Client: The target is the NIF system FeS cluster assembly NifU C-terminal domain-containing protein from Eubacteriales: MTEELRKIEAVLDEKVRPALRAHGGEIEIDRLEDGVLYVKLLGQCAGCPSADLTNETIVEAELVKALPELVRRAAVVQTVSDELWEQAKKLLREHHL
The starting binder is a nanobody, numbered like the target straight along the chain: QVQLVESGGGVVQPGRSLRLSCAASGSFDYIKSMGWYRQAPGKQRELVASIYTYSGYTNYADSVKGRFTISRDNSKNTMYLQMNSLKPEDTAVYYCYADVELRSSPTSFTFESYWGQGTQVTVSS

The two are predicted to dock like this:
């Protein structure tokens, strides 16, 4: 319940949550630590590696744009098995080949 | 581990164009995003544009949207910023950056940021 978290919630409500809720999803702040906003994705696409990567990008881009003094990075805390996370890492590496 | 070298800055008249380049070299597992910040004298550094590796998602500061275009040539590991319709307010040192993220487990992350030395862009009549 900090002023910083209140500002972040406002940006999430305006820029992120409308699209998530339209598809049955939700986002929850896990913590803000050293300029990194950790979030959990809930609902329909929770734990889907491709959706997690896409939503992580949007959250980061919108928060860094709106609140650059508070947020430098965003990261989705995984709620999926390690197996699914390893598949997402392979996809990222394949784009580097 | 990552070295970034900017080029393409210079002095131009208002309304003209410049193209900045940022070449990345070195050893890295994953560049999550690359982009440009700029800093004018007496001002805070501000994000100009970014491009994300996985999705190709681009983000622009409102002041440059529609005039600047960020792009990436993965075959050369080089990022570009095409700056059209330049204004005196665009005068600044432009820094390229690369954000590296490595997730080693569901809860373990390593974050690193790499920066170029900067290239001066001056827009004056």
């Amino acid at each position: 319940m900090t002023e910083e978290l209140r500002k972040i919630e406002a940006v999430l409500d305006e820029k992120v949550r409308p699209a998530l809720r339209a598809h049955g999803g939700e986002i929850e702040i896990d913590r803000l630590e050293d300029g990194v906003l950790y979030v959990k994705l809930l609902g329909q696409c929770a734990g889907c590696p491709s959706a997690d990567l896409t939503n992580e990008t949007i959250v980061e881009a919108e928060l860094v744009k709106a609140l650059p003094e508070l947020v430098r990075r965003a990261a989705v805390v995984q709620t999926v098995s390690d197996e699914l996370w390893e598949q997402a890492k392979k996809l990222l590496r394949e784009h580097h080949l | 581990q990552v070295q970034l070298v900017e080029s393409g800055g210079g002095v131009v008249q208002p309304g003209r164009s410049l193209r900045l380049s940022c070449a990345a070299s070195g050893s890295f597992d994953y560049i999550k995003s690359m982009g440009w910040y700029r800093q004018a004298p007496g001002k805070q550094r501000e994000l100009v544009a970014s491009i994300y590796t996985y999705s190709g998602y681009t983000n622009y500061a409102d002041s440059v949207k529609g005039r600047f275009t960020i792009s990436r040539d993965n075959s050369k590991n080089t990022m570009y910023l095409q700056m059209n319709s330049l204004k005196p307010e665009d005068t600044a040192v432009y820094y390229c950056y690369a954000d590296v993220e490595l997730r080693s487990s569901p809860t373990s992350f390593t974050f690193e940021s790499y920066w170029g030395q900067g290239t001066q862009v001056t827009v004056s009549s």
Structures here are computed, and so is every verdict on whether a mutation strengthens, weakens or preserves binding; nothing was measured.

Client: The first mutant is Val100→Pro/Arg103→Tyr/Phe111→Tyr, all in CDR3. How does it fare?

Consultant: Computed binding goes down, so the starting design remains the working design. In it, the backbone of Val100 hydrogen-bonds to the target's Arg73. Arg103's side chain bonds to the backbone of the target's Val76 and lies against Gln78 and Trp85, while Phe111 rests on Val36 and Arg73. The mutant has no pose reliable enough to show what replaces these contacts. Proline lacks the backbone N–H of other residues, which may disturb position 100.

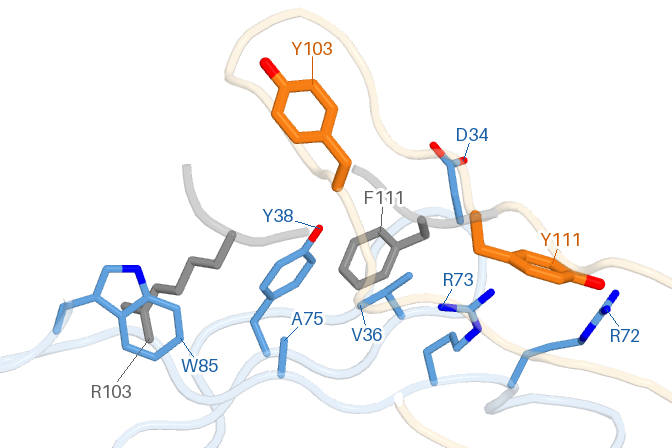
Phe111→Tyr and Arg103→Tyr laid onto the earlier design's pose, with the old side chains gray, the new ones orange and target residues including Val36, Arg73 and Trp85 blue. Here and below, any dashes link polar atoms that lie close in one sampled model; some don't hold up in repeat predictions, and the text doesn't count them.

Client: What about Ile31→His in CDR1, Tyr57→His in CDR2 and Arg103→Asn in CDR3, made together on the same working design?

Consultant: Predicted binding goes down sharply, and the mutant is set aside. Ile31 has no steady contact with the target, but Tyr57 packs against the target's Thr57 and Ala61, and Arg103 holds Val76's backbone. The mutant's own contacts can't be read with confidence. Asparagine is shorter than arginine and uncharged, so it probably cannot replace what Arg103 does.

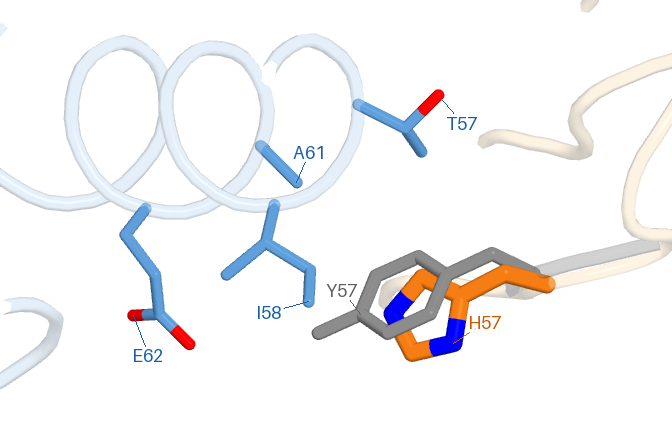
Tyr57→His laid onto the earlier design's pose, near the target's Thr57, Ile58, Ala61 and Glu62.

Client: And Asp99→Leu/Arg103→Met/Ser105→Leu, again all in CDR3?

Consultant: That is another large drop in computed binding, and the working design stands. Asp99 forms a salt bridge with the target's Arg73 and packs on it, though it also sits near Glu60, which has the same charge. Arg103 makes the contacts already described, and Ser105 only grazes Trp85. No dependable pose emerges for the mutant. Leucine has no charge, so the salt bridge at 99 is presumably lost.

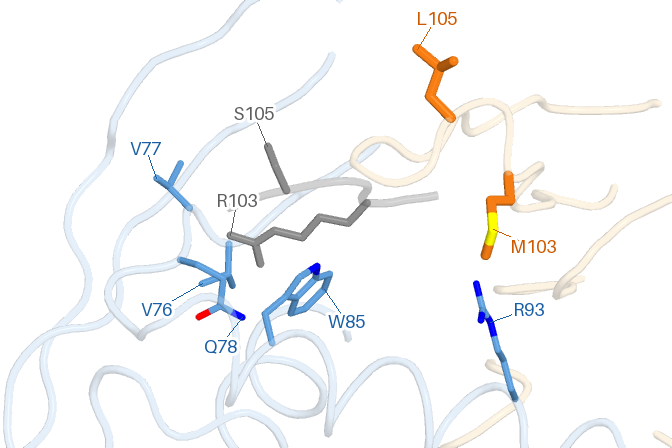
Arg103→Met and Ser105→Leu laid onto the earlier design's pose, near the target's Val76, Gln78 and Trp85.

Client: Next is Tyr52→Met in CDR2 with Pro106→Lys and Phe111→Met in CDR3. Does binding hold?

Consultant: No, computed binding goes far down, and nothing is carried forward. Tyr52 packs on the target's Thr57 and Glu60 and hydrogen-bonds to Glu60. Phe111 covers Val36 and Arg73, while Pro106 merely brushes Val77, Gln78 and Asp82. The mutant's pose is too uncertain to compare. Methionine has no aromatic ring, which may matter at both 52 and 111.

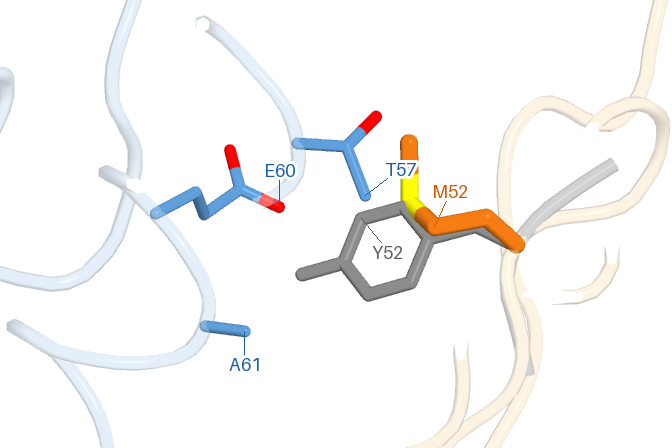
Tyr52→Met laid onto the earlier design's pose, near the target's Thr57, Glu60 and Ala61.

Client: The next mutant pairs Ser55→Met in CDR2 with Glu101→Asn in CDR3. Which way does it go?

Consultant: Steeply down in predicted binding, so the working design is unchanged. Ser55 has only a marginal contact with the target's Thr57. Glu101 lies close to Glu56 and Glu60, all three negative, so a neutral asparagine might have been expected to ease repulsion. The contacts don't explain the loss, and the modelled pose is too unsure to help.

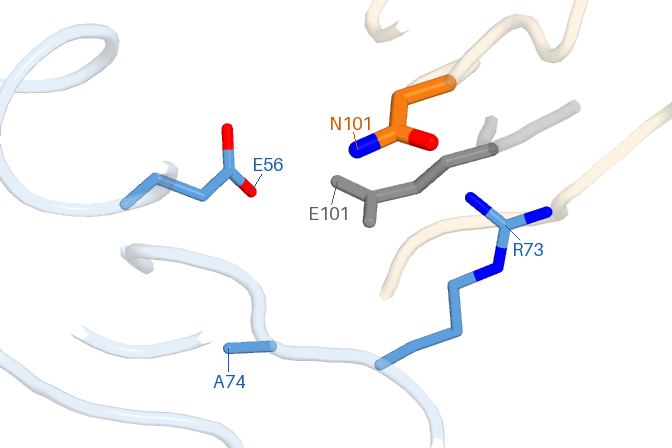
Glu101→Asn, near the target's Glu56, Arg73 and Ala74.

Client: Then Phe28→Thr in CDR1, with Val100→Glu and Arg103→Phe in CDR3?

Consultant: Computed binding goes down by a wide margin, leaving the working design in place. Phe28 has no lasting contact with the target. Val100 offers its backbone bond to Arg73, and Arg103 its side-chain bond to Val76's backbone. What the mutant does instead can't be trusted from the model. Phenylalanine has no polar group in its side chain, so the bond from position 103 is probably lost.

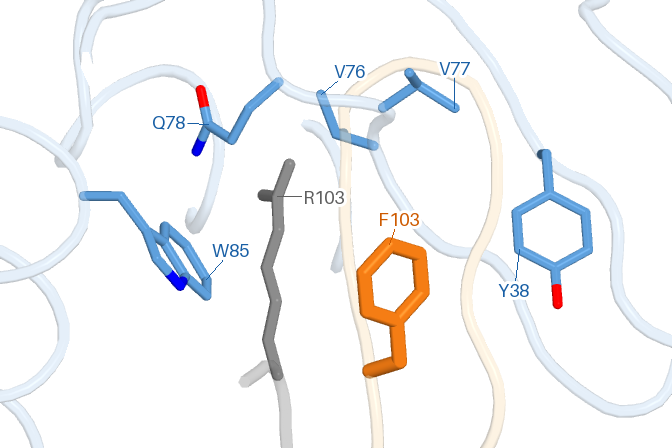
Arg103→Phe laid onto the earlier design's pose, near the target's Val76, Gln78 and Trp85.

Client: Now Tyr30→Trp in CDR1, Tyr52→Asn in CDR2 and Ser113→Met in CDR3. What do the predictions say?

Consultant: Binding is expected to go down, though less drastically than in the last few mutants, and the working design is kept. Tyr30 just touches the target's His96. Tyr52 has its packing on Thr57 and Glu60 to lose, and Ser113 a hydrogen bond to Arg73. The new pose is not firm enough to describe. Asparagine is small and has no ring, so it likely packs less well at 52.

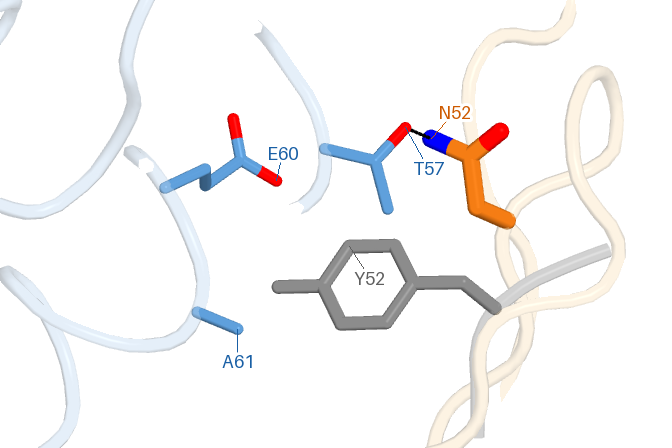
Tyr52→Asn, near the target's Thr57, Glu60 and Ala61.

Client: Here is a set of closer substitutions in CDR3: Asp99→Glu/Phe111→Tyr/Ser113→Asp. Any better?

Consultant: Computed binding still goes down, and the working design doesn't move. Glu99 keeps the negative charge that pairs with the target's Arg73, Tyr111 keeps a ring over Val36 and Arg73, and Asp113 adds another negative charge near Arg73. On paper that looks tolerable. The contacts don't account for the loss, and the mutant's pose is unclear.

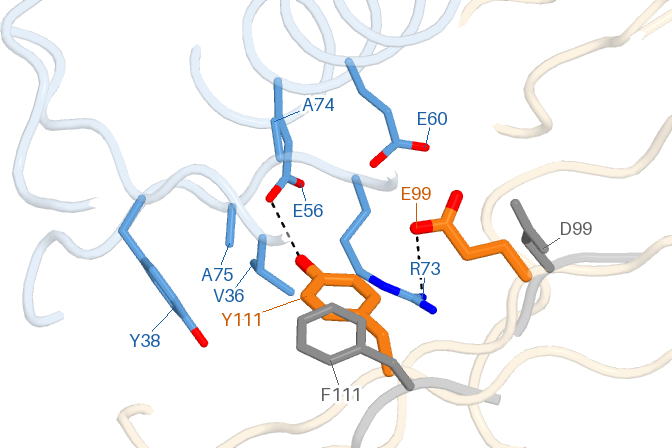
Phe111→Tyr and Asp99→Glu, near the target's Val36, Glu60 and Arg73.

Client: What happens with Tyr54→His in CDR2 plus Glu101→Asn in CDR3?

Consultant: Predicted binding goes down heavily, so neither mutation is kept. Tyr54 packs on the target's Leu53, Leu92 and His95, and Glu101 sits by Glu56 and Glu60. Histidine is smaller and more polar than tyrosine, so it may cover the leucines less well. But Glu101→Asn was also present in an earlier large loss, and this pair can't separate the two. The model gives no clear view of the new contacts.

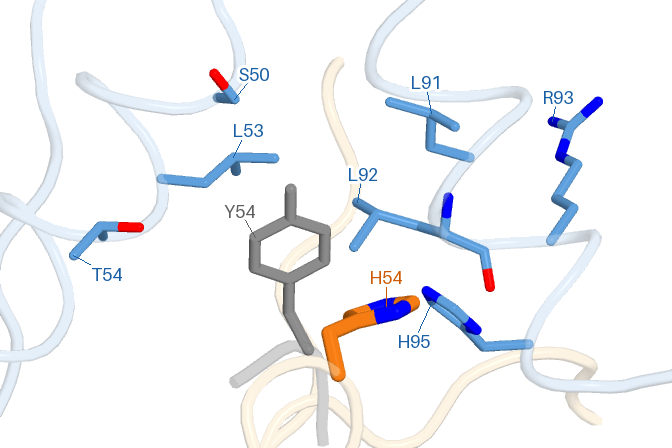
Tyr54→His laid onto the earlier design's pose, near the target's Leu53, Leu92 and His95.

Client: Tyr54→His returns, this time with Val100→Tyr in CDR3. What now?

Consultant: Computed binding goes up by a large margin, and this mutant becomes the working design, carrying both His54 and Tyr100. The contacts don't explain why. His54 now barely meets the target's Leu53, less than Tyr54 managed, and Tyr100 keeps the same backbone hydrogen bond to Arg73. Neither mutation can claim the gain alone, but His54 is evidently tolerable in this setting.

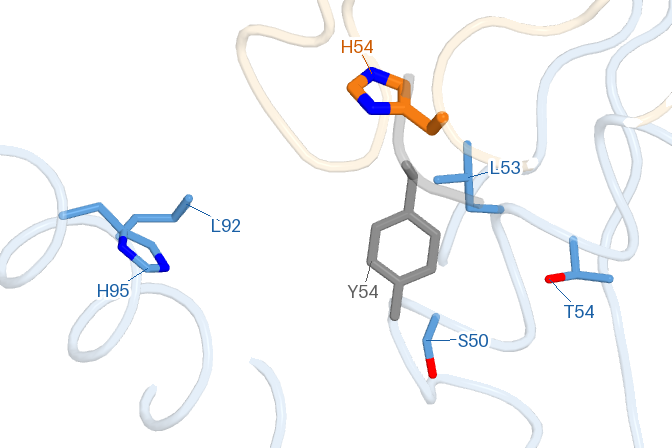
Tyr54→His, near the target's Leu53, Thr54, Leu92 and His95.

Client: On that new working design, try Tyr52→Phe in CDR2 and Asp99→Asn in CDR3.

Consultant: Computed binding goes down, and both are dropped. This time the contacts are readable. Phe52 still packs on the target's Thr57 and Glu60 but loses the hydrogen bond to Glu60. Asn99 still rests on Arg73 but, being neutral, can't keep the salt bridge. A new salt bridge between the binder's Asp62 and the target's Lys65 doesn't make up for it. The lost charge pairing is a plausible cause, not a proven one.

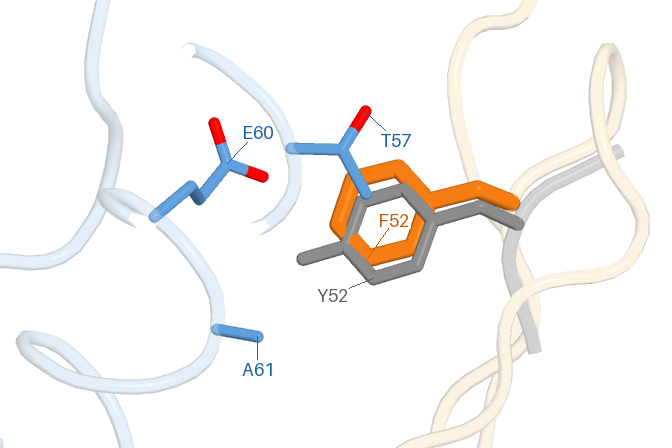
Tyr52→Phe, near the target's Thr57, Glu60 and Ala61.

Client: Tyr52→Phe comes back, now with Ser55→Met and Asn59→Val, all in CDR2. Same result?

Consultant: No, predicted binding goes up, and all three mutations join the working design. Phe52 gives up the bond to Glu60 but packs on the target's Thr57, Glu60 and Ala61. Met55 rests on Thr54, where Ser55 only skimmed Thr57. Val59 loses Asn59's bond to Ala61's backbone, yet packs on Ala61 and Lys65. Elsewhere, Lys32 packs on Glu56 and Glu60, and His54 hydrogen-bonds to Thr54. More nonpolar contact may outweigh the lost polar bonds, though the three can't be ranked.

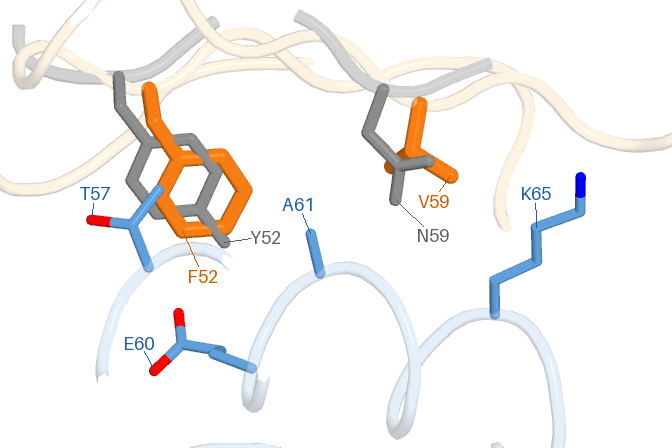
Tyr52→Phe and Asn59→Val, near the target's Thr57, Glu60, Ala61 and Lys65.

Client: Building on that, how about Tyr57→Arg in CDR2 with Arg103→Lys and Phe111→Tyr in CDR3?

Consultant: Computed binding goes down severely, so the working design keeps its residues. Tyr57 now packs on the target's Thr57, Ile58 and Ala61 and hydrogen-bonds to Glu62. Arg103 still grips Val76's backbone and lies on Gln78, and Phe111 still covers Val36 and Arg73. The mutant's pose is unreliable. Arginine at 57 lacks an aromatic ring, which may cost packing there.

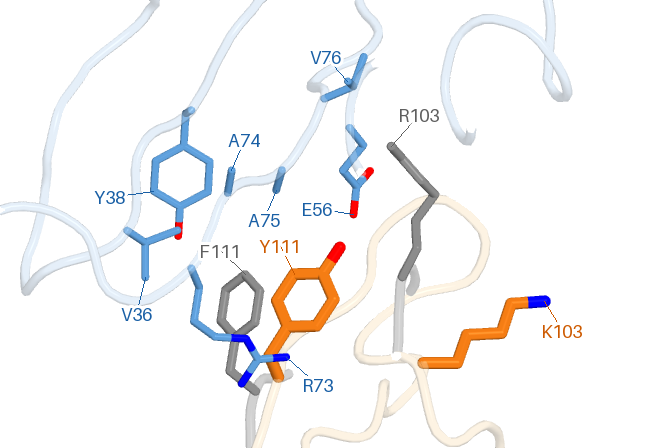
Phe111→Tyr and Arg103→Lys laid onto the earlier design's pose, near the target's Val36, Arg73 and Val76.

Client: And Tyr57→Val/Val59→Ala in CDR2 with Tyr97→Leu in CDR3?

Consultant: Binding is again predicted to go far down, with no change to the working design. Tyr57 holds the contacts just listed, Val59 packs on the target's Ala61 and Lys65, and Tyr97 scarcely reaches Arg72. How the mutant sits is uncertain. Valine and alanine are smaller than the residues they replace, so they probably fill less of this surface.

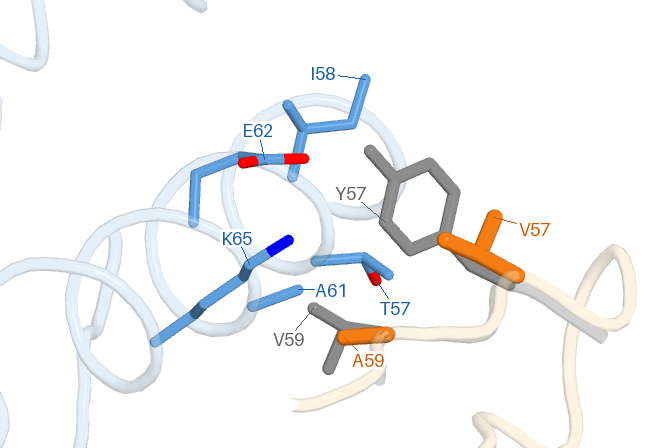
Tyr57→Val and Val59→Ala laid onto the earlier design's pose, near the target's Ile58, Ala61, Glu62 and Lys65.

Client: Suppose Phe52→Tyr and Val59→Ile in CDR2 are joined by Asp99→Gln in CDR3.

Consultant: Computed binding goes down, so Phe52, Val59 and Asp99 stay. Tyr52 keeps its packing and regains the hydrogen bond to the target's Glu60, and Ile59 still packs on Ala61 and Lys65. Gln99 rests on Arg73 but loses Asp99's salt bridges with Arg72 and Arg73. Glutamine is neutral, so the loss of charge pairing is the likeliest reason, as with asparagine earlier.

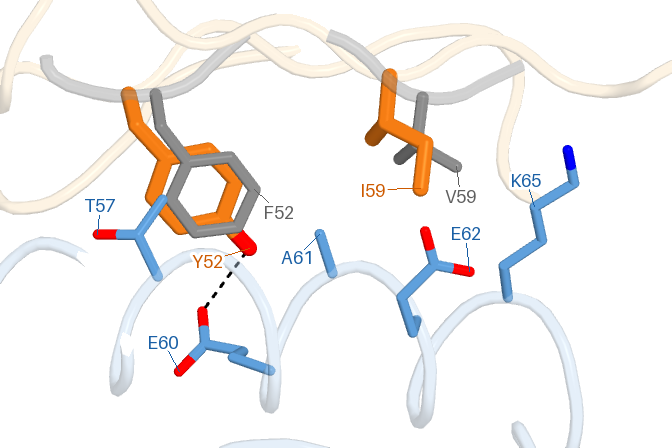
Phe52→Tyr and Val59→Ile, near the target's Thr57, Glu60, Ala61 and Lys65.

Client: What does Lys32→Gly in CDR1 do, alongside Arg103→Lys and Pro106→Ser in CDR3?

Consultant: It comes with a large fall in computed binding, and the working design is retained. Lys32 forms salt bridges with the target's Glu56 and Glu60, packs on both, and bonds to Ala74's backbone. Pro106 packs on Gln78 and shares a backbone hydrogen bond with it. No convincing pose shows what survives. Glycine has no side chain, so everything Lys32's side chain does must go, a likely part of the loss.

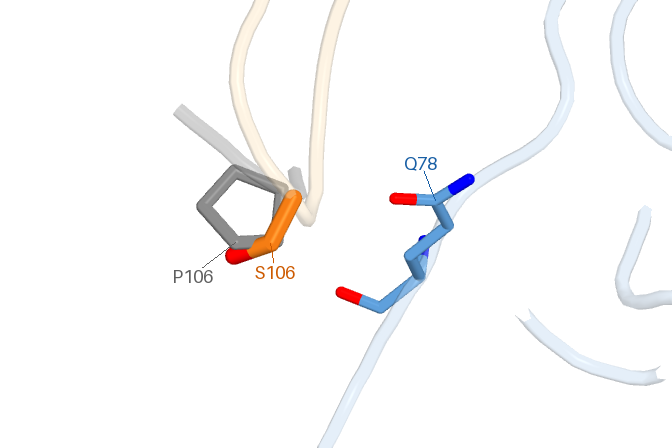
Pro106→Ser laid onto the earlier design's pose, near the target's Gln78.

Client: Back to CDR2, with Tyr57→Lys/Val59→Tyr?

Consultant: Predicted binding goes down steeply, and the pair is rejected. Lysine's positive charge might seem to suit the target's Glu62, which Tyr57 hydrogen-bonds. But lysine has no ring to pack on Thr57, Ile58 and Ala61, which may matter more. Val59's neighbors, Ala61 and Lys65, now face a bulkier tyrosine. The modelled pose is too weak to say which mutation does the harm.

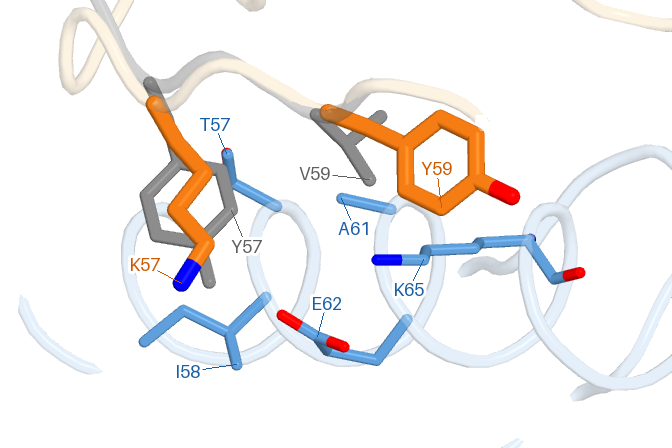
Tyr57→Lys and Val59→Tyr laid onto the earlier design's pose, near the target's Ile58, Ala61, Glu62 and Lys65.

Client: Tryptophan would keep a ring at 57. How does Tyr57→Trp do with Tyr97→Ile and Glu101→Leu in CDR3?

Consultant: Computed binding goes down greatly here too, and the working design stays put. Tryptophan is larger than tyrosine and lacks its hydroxyl, so the bond to the target's Glu62 may be lost. Tyr97 has little contact to lose. Leu101 removes a negative charge near Glu56 and Glu60, with no sign of benefit. The mutant's contacts remain unresolved.

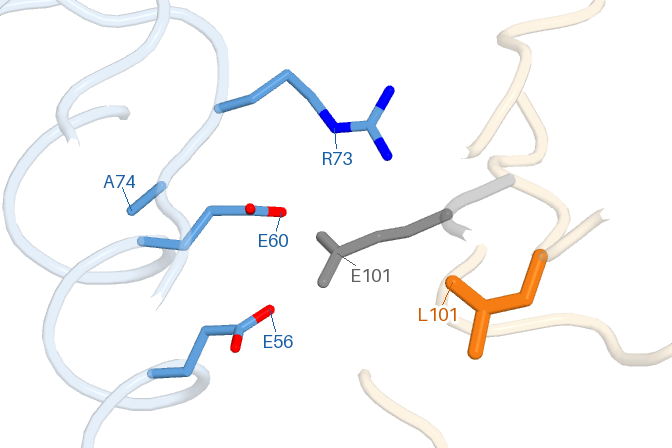
Glu101→Leu laid onto the earlier design's pose, near the target's Glu56, Glu60, Arg73 and Ala74.

Client: So which design is the overall best?

Consultant: The working design that gained Phe52, Met55 and Val59 on top of His54 and Tyr100. Its computed binding is far above the starting design's, and its modelled interface is confident.
The final sequence: QVQLVESGGGVVQPGRSLRLSCAASGSFDYIKSMGWYRQAPGKQRELVASIFTHMGYTVYADSVKGRFTISRDNSKNTMYLQMNSLKPEDTAVYYCYADYELRSSPTSFTFESYWGQGTQVTVSS

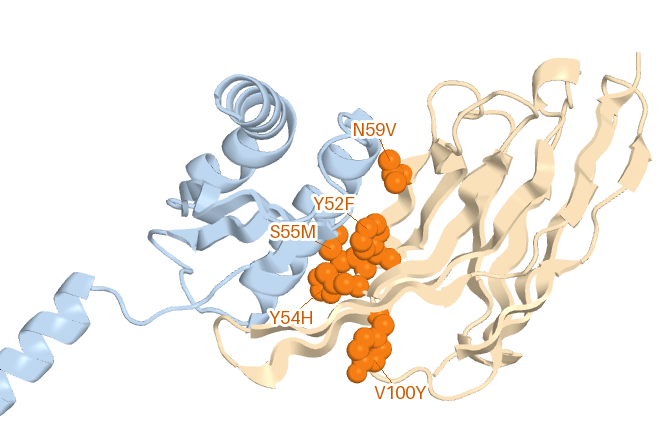
The whole final complex, with the target pale blue, the binder pale orange and the side chains that differ from the start as orange spheres.

Client: What does this target want from a binder?

Consultant: The predictions favor matching its charges first. Lys32 answers the target's Glu56 and Glu60, and Asp99 answers Arg72 and Arg73. Every replacement of Asp99 came with a loss, even glutamate, so keep the aspartate.

In CDR2, they favor a ring at 52, with phenylalanine in the best design, and tyrosine at 57, where histidine, arginine, valine, lysine and tryptophan all accompanied large losses. Methionine at 55 and valine at 59 suit the nonpolar contact around Thr54, Ala61 and Lys65's side chain. His54 works alongside Tyr100.

In CDR3, keep Arg103 for Val76's backbone and Gln78; even lysine came with losses. Keep Phe111 over Val36 and Arg73, and Pro106 beside Gln78. Tyrosine is favored at 100, while proline and glutamate appeared only in losing mutants. Keep Glu101 as well, though its contacts don't show why.

Avoid stripping charge from 32 or 99, or the ring from 52 or 57. These mutations were always made in company, so each lesson about a single position is a lead, not a proof.